Side-chain replacements in an antibody Fv designed against a helix-hairpin-helix protein

Target, a helix-hairpin-helix DNA-binding motif class 1 domain-containing protein from unclassified candidate division NC10 (possibly one domain of it): MRAEAPTPIKVDLNQAGVEELGRLPGITPSLAERIARNRPYRKLDDLVTRKVLGKKQFARIRELVLVNRGSQ

Starting Fv, heavy-chain and light-chain variable domains: VH: QVQLQQSGAEVKKPGESLKISCEASGYTDDYFAIGWVRQMPGKGLEWMGIIFLEDSDTRYSPPFQGQVTITADRSITTAYLEWSSLKASDTAMYYCARGPGPLGLGGFDPWGQGTLVTVSS VL: DIQMTQSPDSLAVSLGERATINCESSQTLFEYFYRGDTLAWYQQKPGQPPKLLISWASRRASGVPDRFSGSGSGTSFTLTISSLQAEDVAVYYCQQSSNYTATFGQGTRLEIK

Computed backbone of the complex, before any changes:
């Protein structure tokens, strides 16, 4: 129904620096550090199920993040 | 597939309260936001605010902050626009529209059919 | 506050000719992650609700005829109707969206000459 958005750049939850994590909408510097401190992540939902972020915070960034399945 | 059905036209006097509705059908359980837009007679479109049905998070355009209340009932996928005390200057067509996704990006689609509110002595 | 200014306020174009409507924003509409501009265009015919034509500056909504196209970036955007049809008589609005807020341009009335 609505026009499709462009494919966004995605931030790797396990690899991105705190500065890059802090560019995510609604992610403060302290939340970015909290995300980094709670690594590693196996899947995106870990942010919510492990209570690193709330559902609303996660929903805002879910299309902008990924978990890389490669090494590192 | 998503359709928005608004409540019928209203004729009111200044000082009266009013609550109009926008019911969504054909939606999925994704984030779903309803925006409200005012169009005064012969004028352009004015964004009033938006509500997310999942958690009732609400944002207002500054001119409308404190002037109207936007609420929702998630159980029936319905958003509301409410005035506690109408003014003659509230005479307008009011549209609801499905807002952008969680990032607030993109356009409004689809739109409701509109609710004409007439406020006169 | 992002201000949106359209030009012209009205125009008359002959059937089959090209119509061009401009929209300027007071700030860049470029969105970092999506690498695109958060600018939409709407058509509103008399007595009808607005209809989404274009989002992301250039992406046509489903069911919108190919004669409608959007272009531009940053702060300057254009809606073009390549071959005006009688049913295109309407008021056209541009709209920015960001951080759960939106701003419409003042509208451009398009008529058949």

Residues are numbered sequentially along each chain. All structures and all effects on binding are computed, not measured.

The site combines the target's N-terminal stretch (M1 to I9, and V11), loop residues L24 and P25, and helical residues E20, R23, K56, A59, R60, E63 and L64. In the starting model, light-chain CDR-L1 contacts target R23, L64 and the N-terminal stretch, while CDR-L2 lies along target E4 to P6. Heavy-chain D57 forms a salt bridge with target R60, and CDR-H3 reaches target R2, P25 and L64. Each trial is compared with the best design so far, called the working design.

Trial 1. The replacements are heavy-chain P100R and L103R, and the predicted hold on the target is neither tighter nor looser. In CDR-H3, R103 trades the leucine's contacts with target P25 and L64 for a salt bridge to target E63. P100 only grazes target R2, and R100 finds no steady partner. Light-chain Y100 gains contact with target R60, while heavy-chain R98 loses target R2. These gains and losses may cancel, and the working design is unchanged.

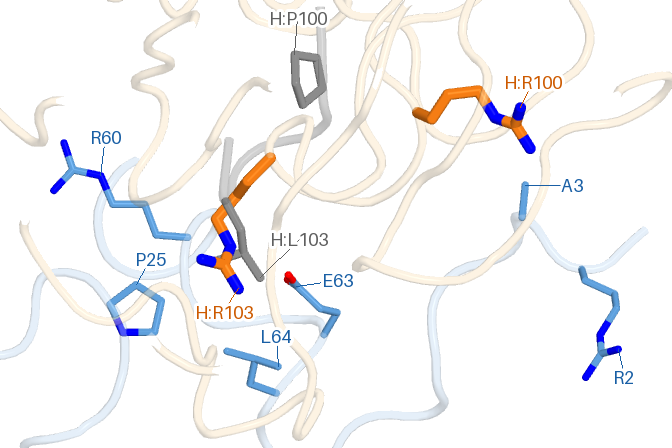
Heavy-chain L103R and P100R with target R2, P25, E63 and L64, with old side chains in gray, new ones in orange and target residues in blue. Each close-up shows one of several predicted models, with close polar atoms joined by dashes; the description keeps to bonds found in a majority of the models.

Trial 2. Once heavy-chain L103R and light-chain G36S are introduced, the Fv is predicted to bind more tightly. Here R103 stays against target P25 but gives up target L64. In CDR-L1, S36 brushes target P6, where glycine has no steady contact. Such small differences do not explain the gain, although serine may make the loop less flexible. Neither replacement is tested alone, and both enter the working design.

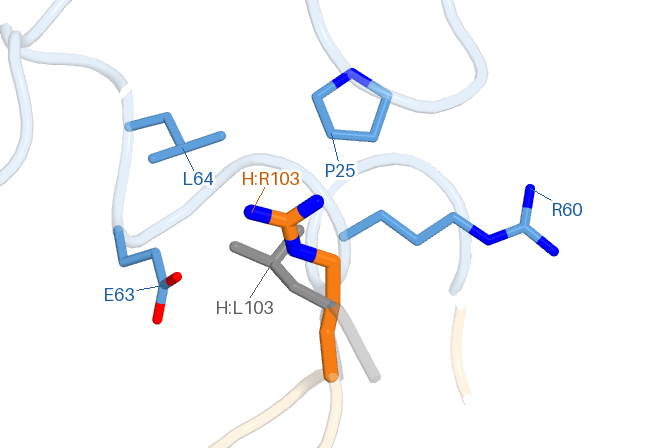
Heavy-chain L103R with target P25, R60, E63 and L64.

Trial 3. In a word, the prediction for light-chain Y34F is worse. This CDR-L1 tyrosine rests against target P6, P8 and L64 and hydrogen-bonds to target E63. Phenylalanine keeps both proline contacts but loses the other two. Since only a hydroxyl is removed, that group probably anchors the ring toward the target helix. Y34 is retained.

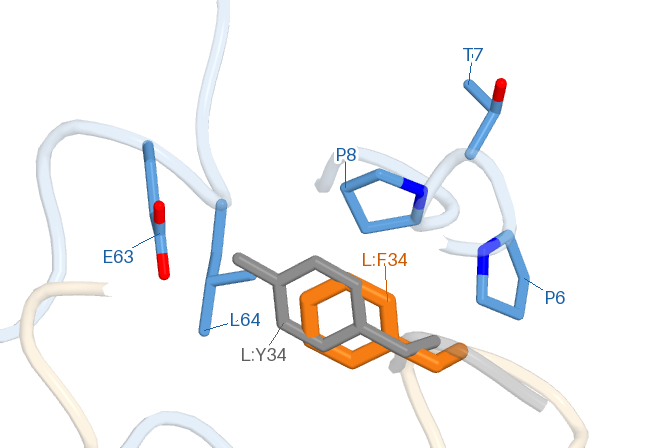
Light-chain Y34F with target P6, P8, E63 and L64.

Trial 4. For heavy-chain P100R with light-chain S55A, the predicted change in binding is an increase. Heavy-chain position 100 loses the backbone hydrogen bond it makes to target R2 in the working design, and light-chain framework position 55 only skims target A3 as either residue. Elsewhere, light-chain R60 gains a backbone-to-backbone hydrogen bond with target A3, light-chain Y100 meets target R60, and heavy-chain R98 no longer sits near the like charge of target R2. The benefit may therefore be indirect, and it cannot be assigned to either replacement. Both are carried forward.

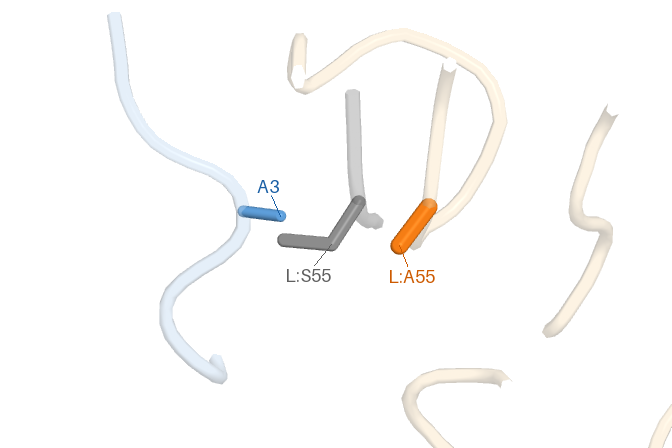
Light-chain S55A with target A3.

Trial 5. With light-chain Y32D and S36T, the predicted hold is far looser. In the working design, Y32 of CDR-L1 lies against target E20 and R23 and hydrogen-bonds to E20, while S36 lightly touches target P6. The variant cannot be placed reliably on the target, so its contacts are unknown. Aspartate removes a broad ring and may bring negative charge near target E20, but the branched threonine could also contribute. Neither is kept.

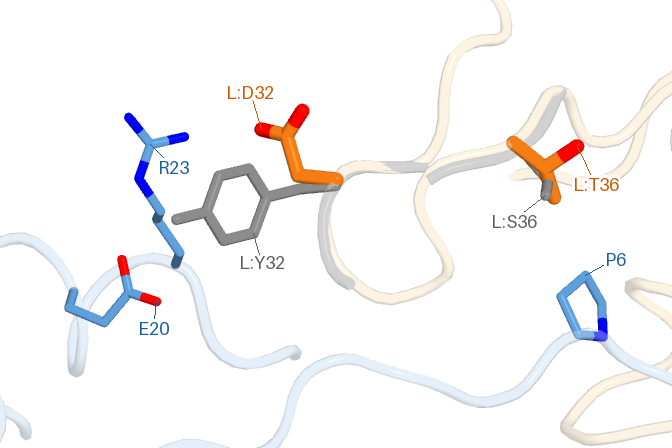
Light-chain Y32D and S36T, laid onto the earlier design's pose, with target P6, E20 and R23.

Trial 6. Once light-chain Y32D and S58Q are introduced, the Fv becomes a far weaker binder in the prediction. S58, in CDR-L2, has only marginal contact with target M1, and again no dependable bound arrangement emerges. Y32D is shared with trial 5, which makes loss of the tyrosine against target E20 and R23 the likelier cause, without isolating it. The working design stands.

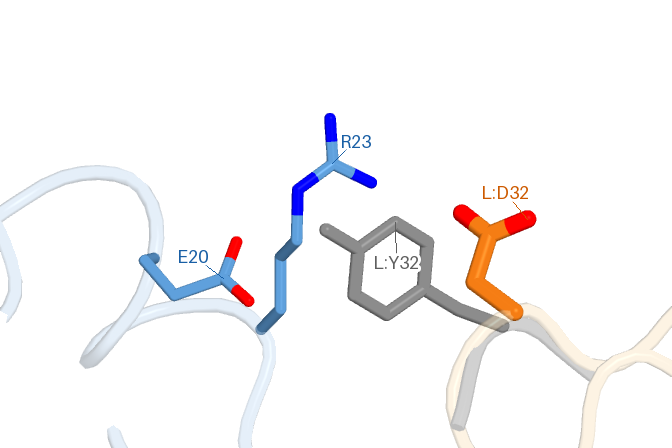
Light-chain Y32D, laid onto the earlier design's pose, with target E20 and R23.

Trial 7. The predicted effect of light-chain S62A with Y100F is best summed up as neutral. In CDR-L2, A62 contacts target M1 and R2, where serine has no steady partner. In CDR-L3, F100 lies against target R60 as the tyrosine does, suggesting that this hydroxyl is more dispensable than that of light-chain Y34. Neither replacement is adopted.

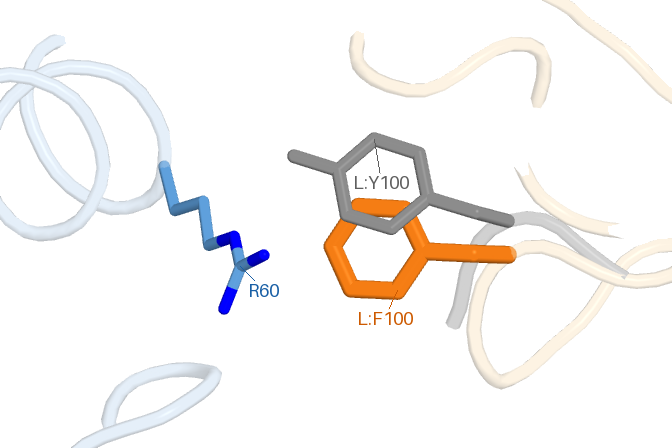
Light-chain Y100F with target R60.

Trial 8. For heavy-chain G104P, predicted binding increases. Neither glycine nor proline makes steady target contact at this CDR-H3 position, but the surroundings shift. Heavy-chain Y31 gains target A59, and heavy-chain R100 settles against target R2 despite their like charges. Heavy-chain P102 loses contact with target E63, heavy-chain R103 loses a salt bridge it has with E63 in the working design, and light-chain Y32 leaves target E20. This exchange does not obviously favor binding. Proline restricts the backbone, so it may hold the loop in a suitable shape. G104P joins the working design.

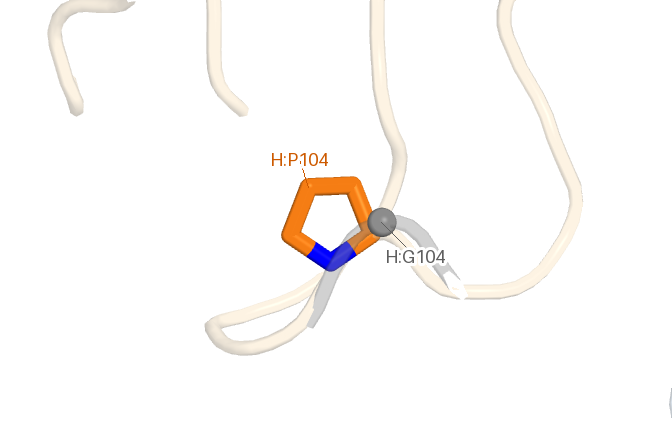
Heavy-chain G104P, with no target residue close enough to be drawn.

Trial 9. Heavy-chain R100I with light-chain Y100L leaves the predicted hold about the same. Isoleucine keeps the contact with target R2 and removes the like-charge pairing. Leucine, however, only grazes target R60, which the tyrosine both rests on and hydrogen-bonds to. Heavy-chain P102 gains a backbone hydrogen bond to target R60, and light-chain Y32 regains target E20. The effects may offset one another, or both positions may be tolerant. Neither replacement is kept.

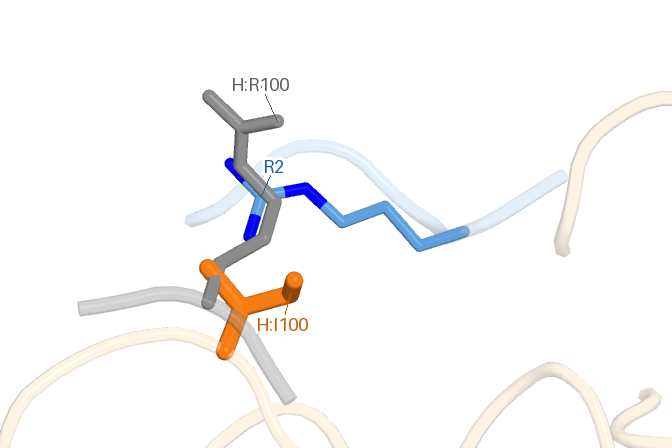
Heavy-chain R100I with target R2.

Trial 10. Once heavy-chain D109M and light-chain A55I are introduced, the Fv is predicted to bind no more and no less tightly. In CDR-H3, methionine loses the aspartate's faint contacts with target M1 and R2. The larger isoleucine makes fuller contact with target A3, while heavy-chain D55 loses target K56. Added nonpolar bulk near the target's N-terminus brings no net benefit here, and the working design is unchanged.

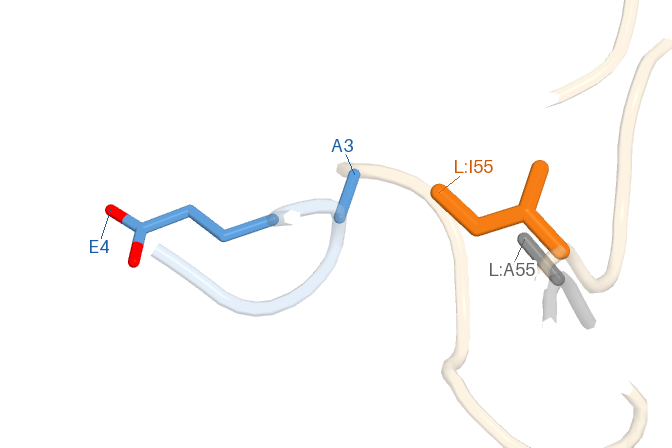
Light-chain A55I with target A3 and E4.

Trial 11. The prediction for light-chain F33L with R35W is, in short, much worse. F33, in CDR-L1, nestles among target I9, V11, R23, L24 and L64 and makes a backbone-to-backbone hydrogen bond with I9. Leucine keeps that bond, but packs only against target L24 and L64. W35 loses the arginine's contact with target I9, and light-chain Y34 loses its bond to target E63. Underfilling this largely hydrophobic pocket is a plausible cause, though either replacement could contribute. Both are discarded.

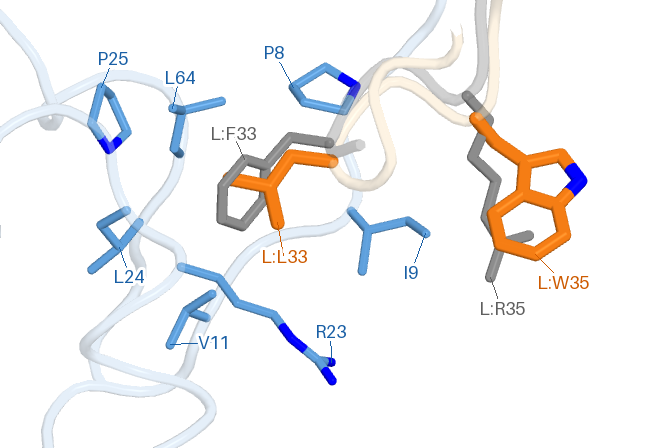
Light-chain F33L and R35W with target I9, V11, R23, L24 and L64.

Trial 12. For light-chain F33S alone, the predicted change in binding is a large decrease. Serine preserves the backbone bond to target I9, but of the ring's packing partners only target L64 remains. Light-chain R59 gains a hydrogen bond to the backbone of target A5, and heavy-chain D55 loses target K56. This single replacement suggests that backbone pairing is insufficient without a large side chain in the pocket. F33 stays.

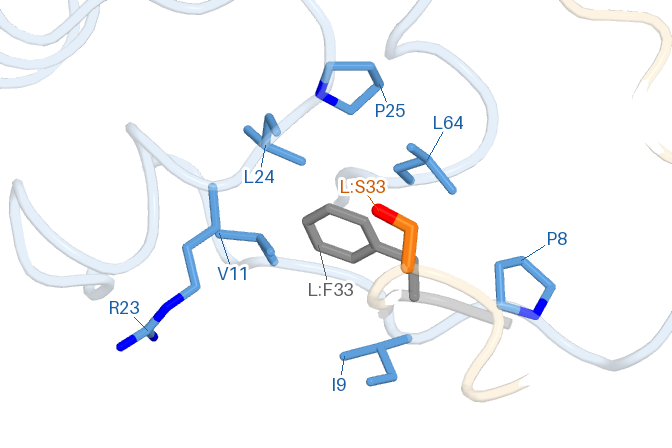
Light-chain F33S with target I9, V11, R23, L24 and L64.

Trial 13. With light-chain Y32E and Y34R, the modelled hold is much looser. E32 turns the tyrosine's contact with target R23 into a salt bridge. R34 forms another with target E63, keeps target P6 and P8 and hydrogen-bonds to the P6 backbone, but loses target L64. Light-chain S36 also closes on target P6. Charged groups are costly to withdraw from water, and these pairings apparently cannot make up for two aromatic rings. The loss cannot be divided between the replacements, and neither is kept.

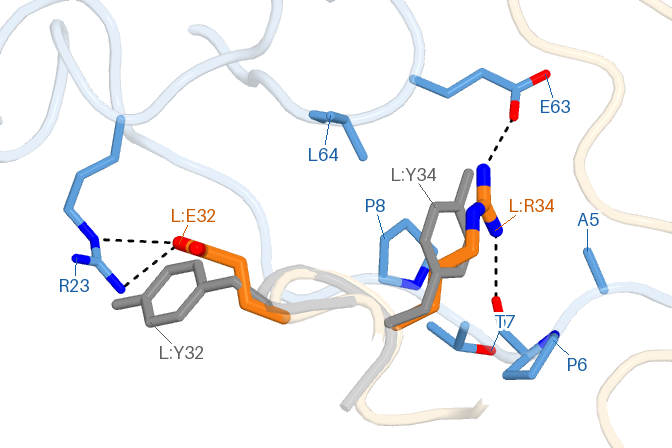
Light-chain Y34R and Y32E with target P6, P8, R23, E63 and L64.

Trial 14. Once light-chain S36G and A55S restore the starting residues, predicted binding weakens. Glycine loses the slight contact with target P6, serine skims target A3 as alanine does, and light-chain Y32 regains target E20. The contacts offer little explanation. The result suggests that at least one of light-chain S36 and A55 contributes to the earlier gains, and both remain.

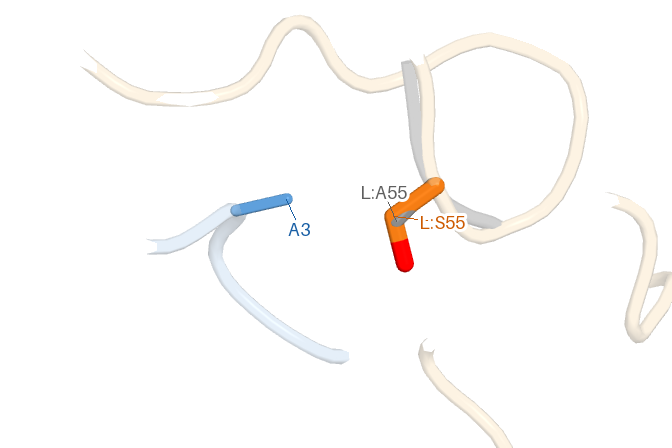
Light-chain A55S with target A3.

Trial 15. Light-chain F33I with R59Q is, in brief, predicted to be far worse. Besides removing the ring from the pocket around target V11 and L24, the pair replaces a CDR-L2 arginine that lies on target P6 and hydrogen-bonds to the backbone of target E4. No reliable placement is obtained. The outcome fits the other replacements of light-chain F33, but the share of R59Q is unknown. Neither is adopted.

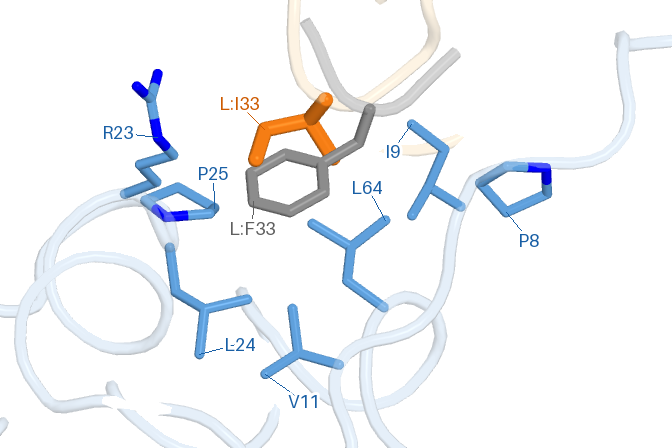
Light-chain F33I, laid onto the earlier design's pose, with target I9, V11, R23, L24 and L64.

The best design overall comes from trial 8 and carries heavy-chain P100R, L103R and G104P with light-chain G36S and S55A. It is predicted to bind far better than the starting Fv, and its interface is modelled with confidence.

Final Fv: VH: QVQLQQSGAEVKKPGESLKISCEASGYTDDYFAIGWVRQMPGKGLEWMGIIFLEDSDTRYSPPFQGQVTITADRSITTAYLEWSSLKASDTAMYYCARGRGPRPLGGFDPWGQGTLVTVSS VL: DIQMTQSPDSLAVSLGERATINCESSQTLFEYFYRSDTLAWYQQKPGQPPKLLIAWASRRASGVPDRFSGSGSGTSFTLTISSLQAEDVAVYYCQQSSNYTATFGQGTRLEIK

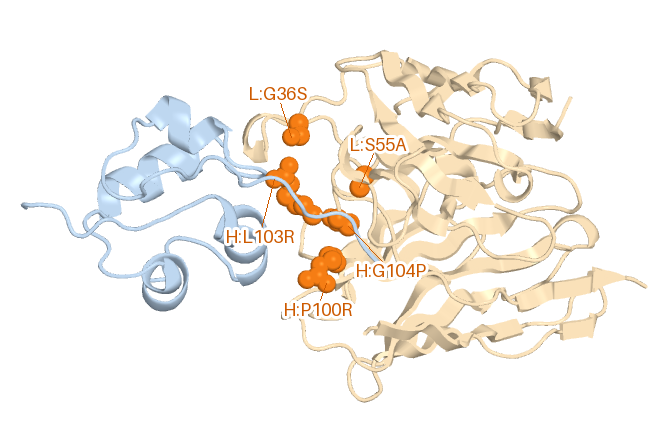
The final complex, with the target in pale blue, the Fv in pale orange and side chains that differ from the start as orange spheres.

Against this target, the predictions favor three consecutive aromatic residues in light-chain CDR-L1. Position 33 calls for phenylalanine among target I9, V11, R23, L24 and L64. Position 34 calls for tyrosine, with its ring on target P6 and P8 and its hydroxyl reaching target E63. Tyrosine at position 32, against target R23, also appears preferred, although it is replaced only in pairs. Light-chain W56 and R59 along the target's N-terminal stretch, and heavy-chain D57 opposite target R60, support the modelled interface but are not tested individually.

Around this core, the predicted gains come with residues that make little direct contact: proline at heavy-chain 104 and, with less certain individual credit, serine at light-chain 36, alanine at light-chain 55 and arginines at heavy-chain 100 and 103. The predictions argue against shrinking light-chain F33, removing the hydroxyl of light-chain Y34, or exchanging the CDR-L1 tyrosines for charged residues, even where salt bridges form.